Edits to a nanobody directed at steroid Delta-isomerase

A tryptophan on a loop was the most distinctive residue of the site on the target, steroid Delta-isomerase from Actinomycetes. The site also included aromatic residues on helices, aliphatic residues on strands and several loop aspartates. The structures and binding effects described here may be reasonable, but all were computed and none was measured.

Target sequence: MPTHEEIEKIVRRYLSAAAMGTGEEIADLYSPEATVEDPVGTPAHVGRDQIVEFYQSVRGGEREIELLTLRIAANTAAFHFRVTTKIDDTTVVVEPIDVMTFDDDARIVSMKAIWSPSDLQTQG

Starting nanobody (VHH, 121 residues): QVQLVESGGGLVQAGGSLRLSCAASGFTISDYIAGWYRQAPGKQRELVAAIAPNGTTNYADFVKGRFTISRGNAKNTVYLQMNSLSVEDTAVYYCATKRFLGSLFPGEEYWGQGTQVTVSS

Folding the sequences together gives this model.
């Protein structure tokens, strides 16, 4: 069972890789047979190959990420964060809530990102 | 089949108005960031206006209040109302959507074929 501190470290590493790292660094945080459902209600990405493909367009420096709230219980983390990126001179913002479960090696086994298209914003 | 079809371009005299339409099929356009872009000969393609699913909008500085982006959800269509047109607005205008595959914004773009706008003096 991973500790609270081990889980928090992986959550912060996920957010750091999303902001400043690569999609491959994000994918490396997952167990080999993990699932990613992002957003919830869309088909899950299952296993390393699909997860790498899902994150392959993520490049460091393209987005700012701010952790707003983190809660950890047992092998589960839930967190609310803000993602801000610039796309073709348009600033886009979303504030998902993610739920992650972890295995005994503190790898992500399941990730569900809770957000909808209606949550997307643009800022001038 | 996913498709964006622009219409409403043409020849107009300076000071005139045009309304561009971008009809989407195969998906619900109001679930995406949608935008109008333009490209004049020898220039890079540039953003004109964008609208988000929550209704927020963004305009390029050169628009200066002359253009308005809007959405007709019943017609699955995005519009660009262009007023006070000048010769510098002459370009091919493209409709595009940004499909976000996840919360970290990995995604795909869909583009229309473009519609020519020509402003004569």

Numbering ran sequentially along each chain, without an antibody scheme. In the starting model, CDR2 lay against the target's C-terminal stretch, from Pro117 to Gly124, while CDR3 reached target residues including Ala18, Asp38, Phe54, Val92 and Trp115. Each variant was made from, and compared with, the best design so far, called the working design.

(1) P53A, in CDR2, pushed predicted binding downward. The binder's proline had rested against target Pro117 and Leu120, whereas alanine only grazed them. The hydrogen bond from binder Thr56 to the backbone of target Thr122 also disappeared. The proline ring probably supplied both nonpolar surface and a loop shape that positioned its neighbours. The edit was dropped.

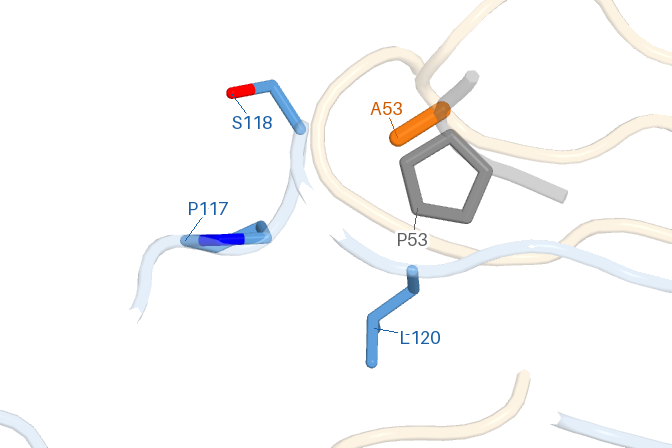
P53A beside target Pro117, Ser118 and Leu120, with the old side chain in gray, the new one in orange and target residues in blue. Here and below, any dashes link polar atoms that lie close in one sampled model; the text goes by what most predictions agree on, which may be fewer bonds.

(2) The computed effect of T56S, also in CDR2, was neutral. Serine kept threonine's hydrogen bond to the backbone of target Thr122, which suggested that the hydroxyl was sufficient and the methyl group added little. The working design retained Thr56.

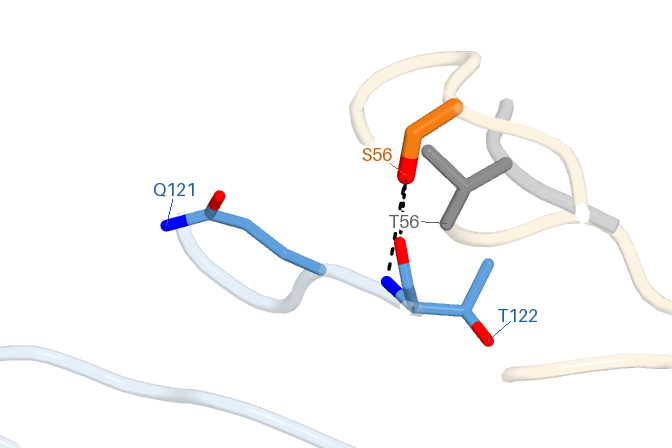
T56S with target Gln121 and Thr122.

(3) L101R, in CDR3, left the modelled interaction with the target about as strong as before. Leucine had made only glancing contact with target Asp38, Pro39 and Phe54, and arginine was similarly peripheral to Asp38, Pro39 and Ser57. The new positive charge formed no salt bridge with the aspartate, and the edit was not kept.

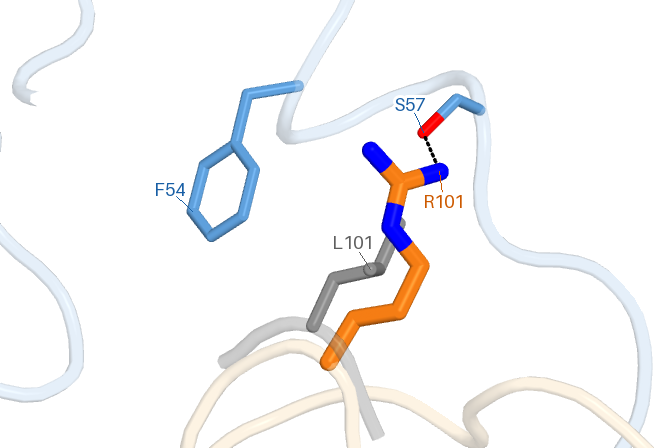
L101R near target Phe54 and Ser57.

(4) Together, I33Y in CDR1 and G102Y in CDR3 pushed predicted binding sharply downward. Binder Ile33 had touched target Val92, and binder Gly102 had skimmed target Asp38, Phe54 and Trp115. The variant could not be placed reliably on the target, so its contacts were unknown. Crowding by the added rings was plausible, but neither edit could be blamed individually. Both were discarded.

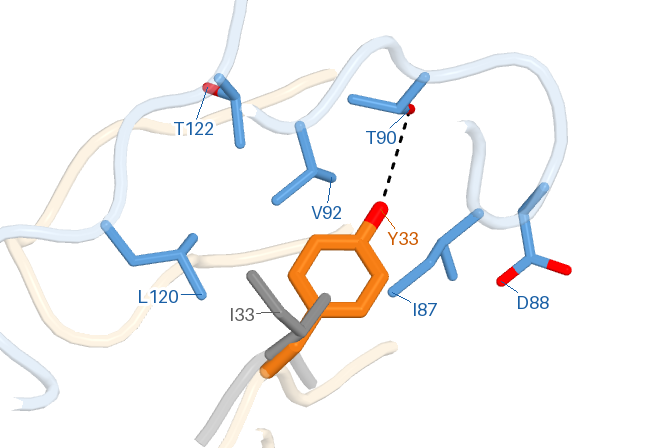
I33Y among target Ile87, Asp88, Thr90, Val92, Leu120 and Thr122.

(5) Judged against the working design, the effect of P106Q on computed binding was neutral. Glutamine lay against target Phe54 as proline had, so this CDR3 contact did not appear to require a rigid ring. Pro106 stayed in the binder.

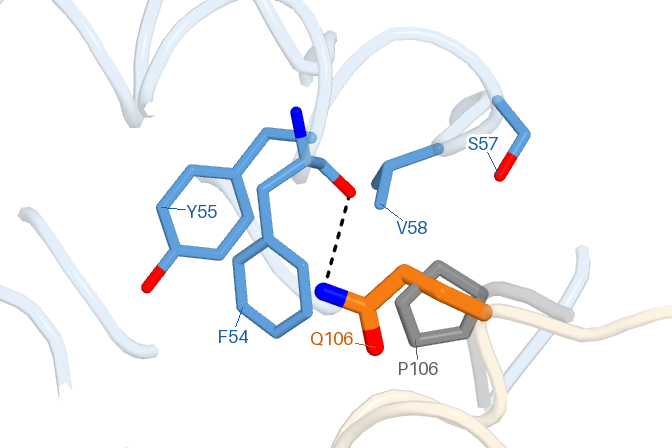
P106Q with target Phe54, Tyr55, Ser57 and Val58.

(6) N54Y, in CDR2, weakened the predicted interaction. Asparagine had contacted target Gln121, whereas tyrosine leaned on target Ser118, a small polar residue that probably offered an aromatic ring little. Binder Phe105 also moved from target Val83, Thr85 and Val92 toward target Phe54, Tyr55 and Val58. The edit was set aside.

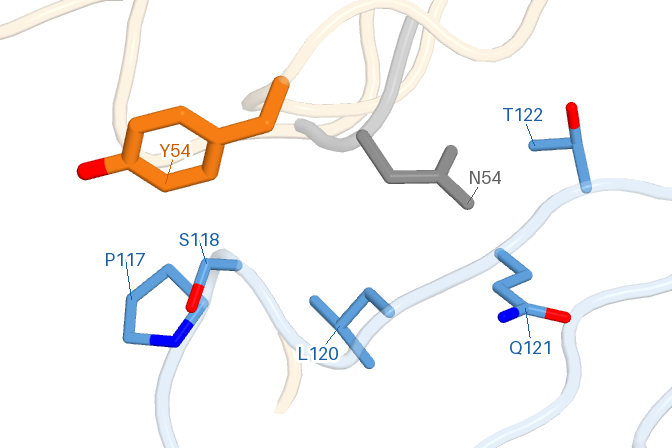
N54Y alongside target Pro117, Ser118, Leu120, Gln121 and Thr122.

(7) I33M moved predicted binding in neither direction. Methionine preserved the CDR1 contact with target Val92, consistent with one nonpolar chain standing in for another. Binder Phe105 again shifted toward target Phe54 and Val58, this time without an overall penalty. The working design was unchanged.

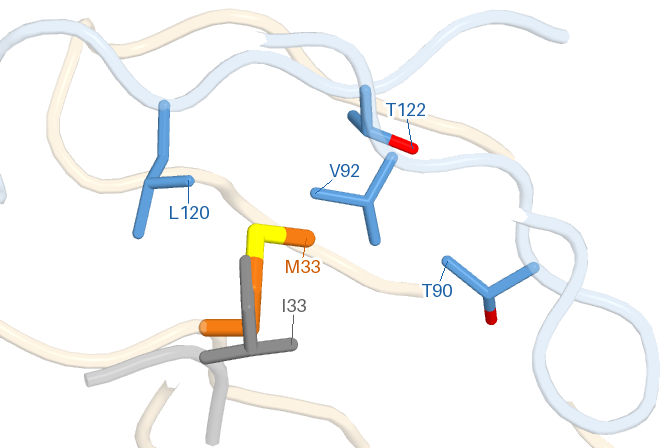
I33M near target Thr90, Val92, Leu120 and Thr122.

(8) The effect of T56Y on computed binding was a large reduction. Threonine had hydrogen-bonded to the backbone of target Thr122, but the variant gave no dependable model of the complex. Since serine had been tolerated, the likely reading was that this position suited a short hydroxyl side chain and could not accommodate a bulky ring. Thr56 was retained.

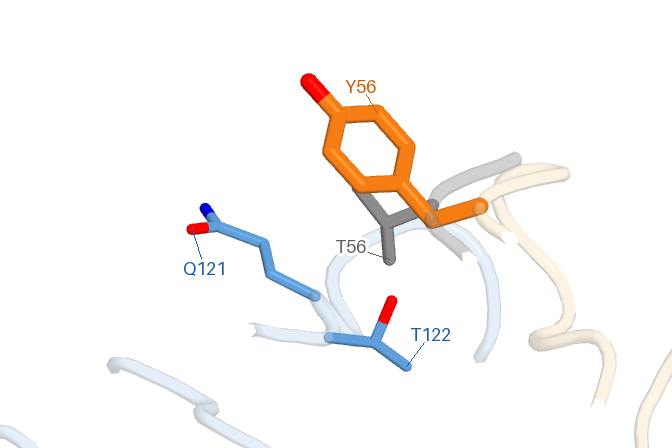
T56Y with target Gln121 and Thr122.

(9) N54S strengthened the modelled interaction with the target. Where asparagine had rested on target Gln121, serine formed hydrogen bonds to the backbone of target Leu120 through both its main chain and its hydroxyl. A small side chain, unlike the earlier tyrosine, probably let the backbones approach closely enough to pair. Binder Phe105 shifted as it had in the neutral variant 7, and binder Pro106 met target Ile87. N54S entered the working design.

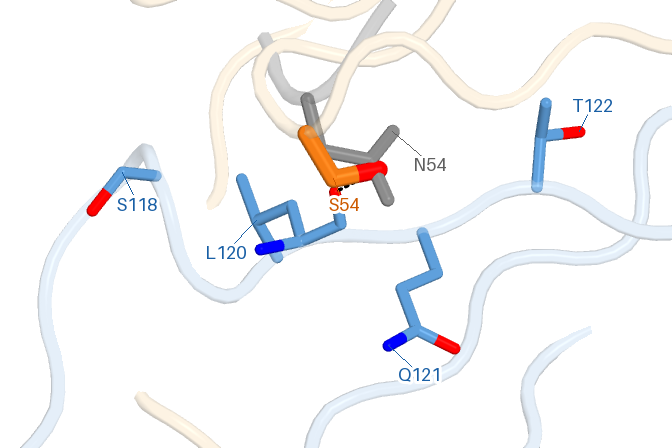
N54S beside target Ser118, Leu120, Gln121 and Thr122.

(10) The CDR3 pair F100L and L104F pushed predicted binding upward. At binder position 100, leucine kept target Val92 and Leu120, gave up Ile87, and added Val94 and Trp115. At position 104, phenylalanine retained leucine's contacts with target Ala18 and Tyr55 and its main-chain hydrogen bond to Arg63. It also packed against target Tyr14, Arg63, Ile65, Phe81 and Val83, apparently filling a largely hydrophobic pocket more completely. Binder Ser103 gained a hydrogen bond to target Trp115. This variant alone could not apportion the gain, and both edits were carried forward.

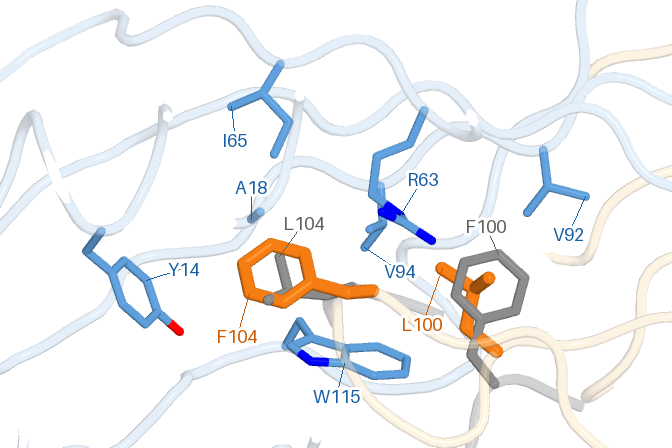
L104F and F100L with target Tyr14, Ala18, Arg63, Ile65, Val92, Val94 and Trp115.

(11) Relative to the new working design, the computed effect of the reversal L100F was a reduction in binding. Phenylalanine reached target Thr85 and Ile87 but lost Val94 and Trp115, and binder Ile33 parted from target Leu120. Because binder Phe104 remained, this comparison isolated a preference for leucine at position 100, probably for its fit beside the tryptophan. Leu100 stayed.

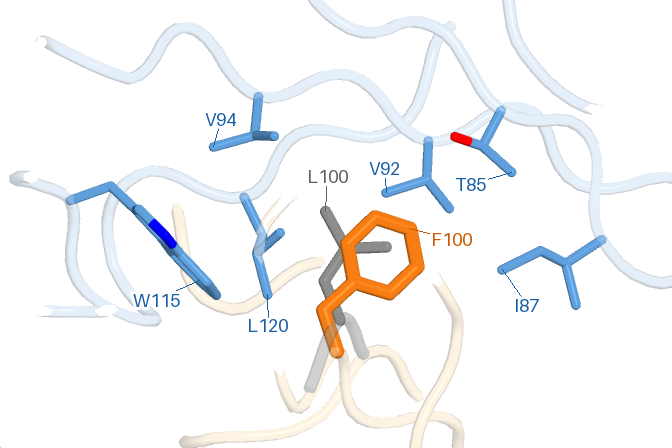
L100F among target Thr85, Ile87, Val92, Val94, Trp115 and Leu120.

(12) P53F greatly weakened the predicted interaction. Proline had been nestled against target Pro117, Ser118 and Leu120, and no trustworthy placement emerged with phenylalanine. Taken with P53A, this suggested that the position depended on proline's compact shape or backbone restraint more than on hydrophobicity. The edit was rejected.

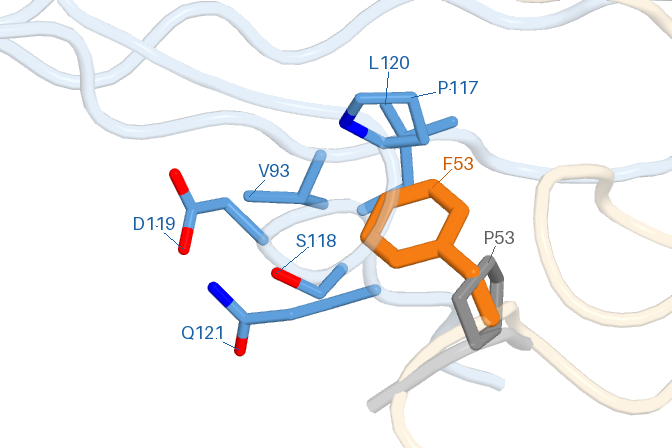
P53F, overlaid on the working design's pose, with target Val93 and Pro117 through Gln121.

(13) L100I moved computed binding downward. Isoleucine still touched target Val94, Trp115 and Leu120 but lost Val92, and binder Ile33 again lost target Leu120. As the two side chains are isomers, the difference was probably one of shape, with branching next to the backbone fitting this surface less well. The working design kept leucine.

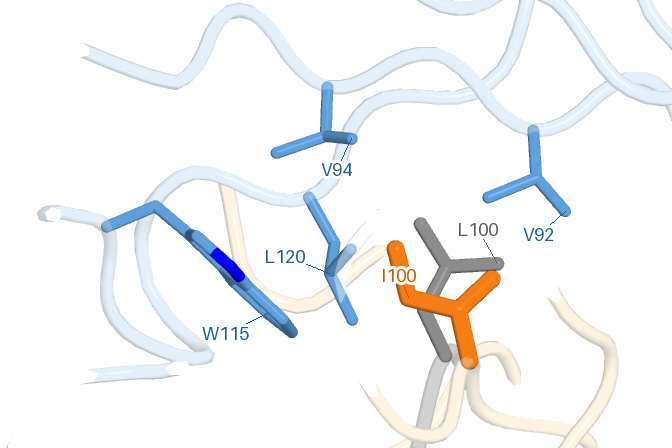
L100I with target Val92, Val94, Trp115 and Leu120.

(14) The effect of F105I, in CDR3, was an improvement in predicted binding. Isoleucine held phenylalanine's contacts with target Phe54 and Tyr55 but not Val58. Elsewhere, the backbone of binder framework residue Leu47 gained a hydrogen bond to target Asp89, and binder Lys98 met target Thr90, although binder Phe104 lost target Tyr55 and binder Pro106 lost target Ile87. The local contacts did not explain the gain; the smaller side chain may have let the whole nanobody settle differently. F105I was adopted.

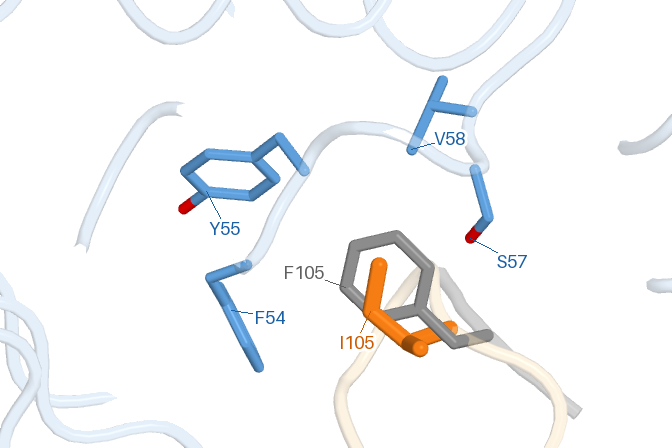
F105I beside target Phe54, Tyr55, Ser57 and Val58.

(15) P53H combined with the reversal I105F severely weakened the modelled interaction. Histidine kept only target Ser118 among proline's partners, and binder Ser54 lost its hydrogen bonds to target Leu120. Phenylalanine regained target Val58, while the bond from binder Leu47 to target Asp89 vanished. Undoing variant 14 presumably explained part of the decline and disruption of CDR2 the remainder, although P53H was not tried alone. Neither edit was kept.

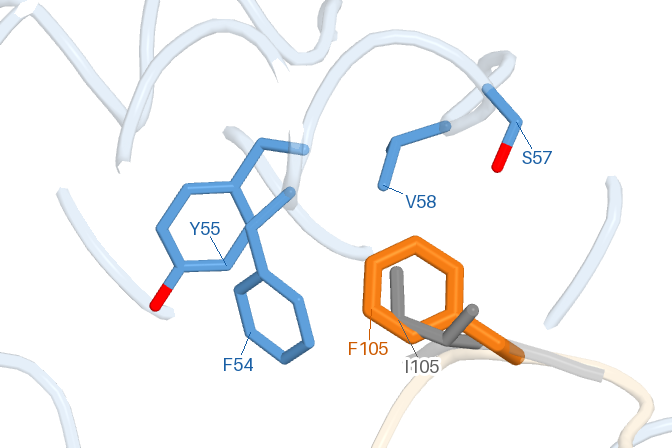
I105F beside target Phe54, Tyr55, Ser57 and Val58.

(16) F104Q pushed expected binding downward. Glutamine kept target Ala18, Val83 and the main-chain bond to Arg63, and added a hydrogen bond to Tyr14. It lost the ring's packing against target Tyr14, Arg63, Ile65 and Phe81, for which a polar bond apparently could not compensate in so nonpolar a pocket. Phe104 remained in the binder.

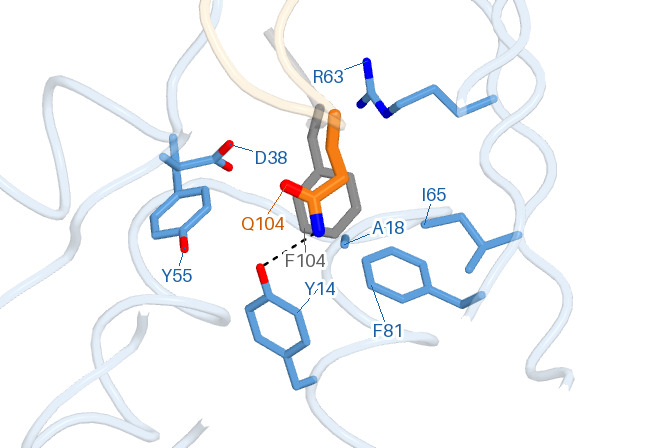
F104Q among target Tyr14, Ala18, Asp38, Tyr55, Arg63, Ile65 and Phe81.

(17) Against the working design, the predicted effect of G102H was neutral. Glycine had only brushed the target, whereas histidine hydrogen-bonded to the backbone of target Asp38 and lay against target Phe54. These gains may have been offset elsewhere in CDR3, where Leu100 lost target Trp115 and Ile105 lost target Tyr55. Gly102 was retained.

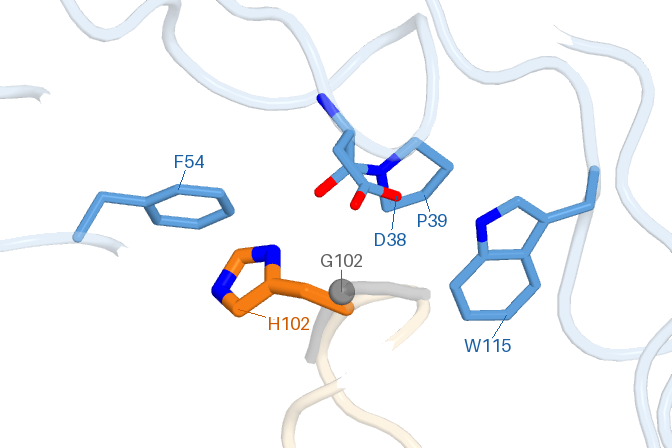
G102H with target Asp38, Pro39, Phe54 and Trp115.

(18) S103A left the computed strength of the interaction essentially unchanged. Alanine lost serine's side-chain hydrogen bonds to target Asp38 and Trp115 but kept the main-chain bond to Asp38. The hydroxyl seemed to contribute little overall, perhaps because its bonds only repaid the cost of removing it from water. The edit was not carried forward.

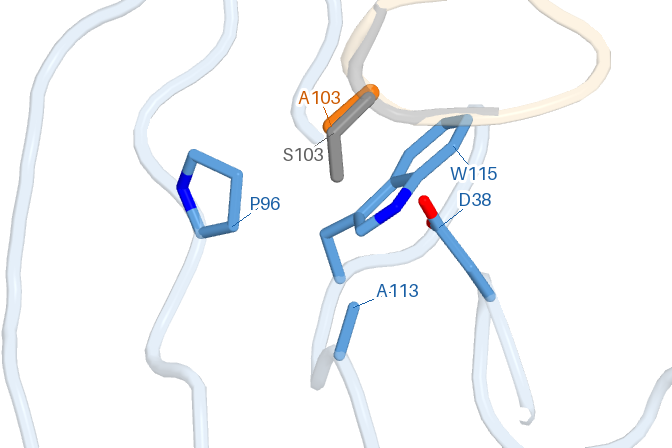
S103A near target Asp38, Pro96, Ala113 and Trp115.

The best design overall was variant 14, which carried N54S, F100L, L104F and F105I. It was predicted to bind far better than the starting nanobody, and its interface was modelled with confidence.

Final sequence: QVQLVESGGGLVQAGGSLRLSCAASGFTISDYIAGWYRQAPGKQRELVAAIAPSGTTNYADFVKGRFTISRGNAKNTVYLQMNSLSVEDTAVYYCATKRLLGSFIPGEEYWGQGTQVTVSS

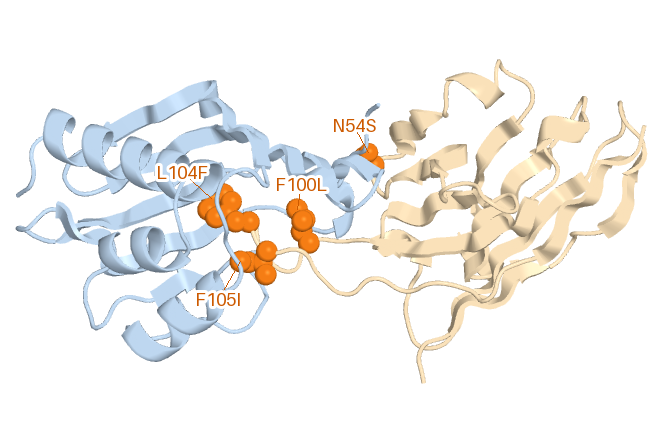
The whole final complex, with the target in pale blue, the binder in pale orange and the side chains that differ from the start as orange spheres.

Taken together, the predictions favored a binder with nonpolar CDR3 side chains matched in shape to each part of the site. Phenylalanine suited position 104, in the pocket lined by target Tyr14, Ala18, Ile65, Phe81 and Val83. Leucine was preferred to phenylalanine or isoleucine at 100, against target Val92, Val94, Trp115 and Leu120, and isoleucine to phenylalanine at 105, against target Phe54 and Tyr55. In CDR2, the models favored compact residues along the target's C-terminal stretch: proline at 53, serine at 54 and a short hydroxyl side chain at 56, the latter two bonding to the target backbone. A salt bridge from binder Lys98 to target Asp88 appeared in both the starting and final models, but its contribution was untested.

The predictions argued against replacing binder Pro53, placing tyrosine at 54 or 56, putting polar glutamine at 104, or introducing tyrosines at 33 and 102 together. The single edits tried at 33, 101, 102, 103 and 106 were tolerated without benefit. For this target, close nonpolar fit and backbone pairing appeared to be better guides to predicted binding than added bulk or extra side-chain hydrogen bonds alone.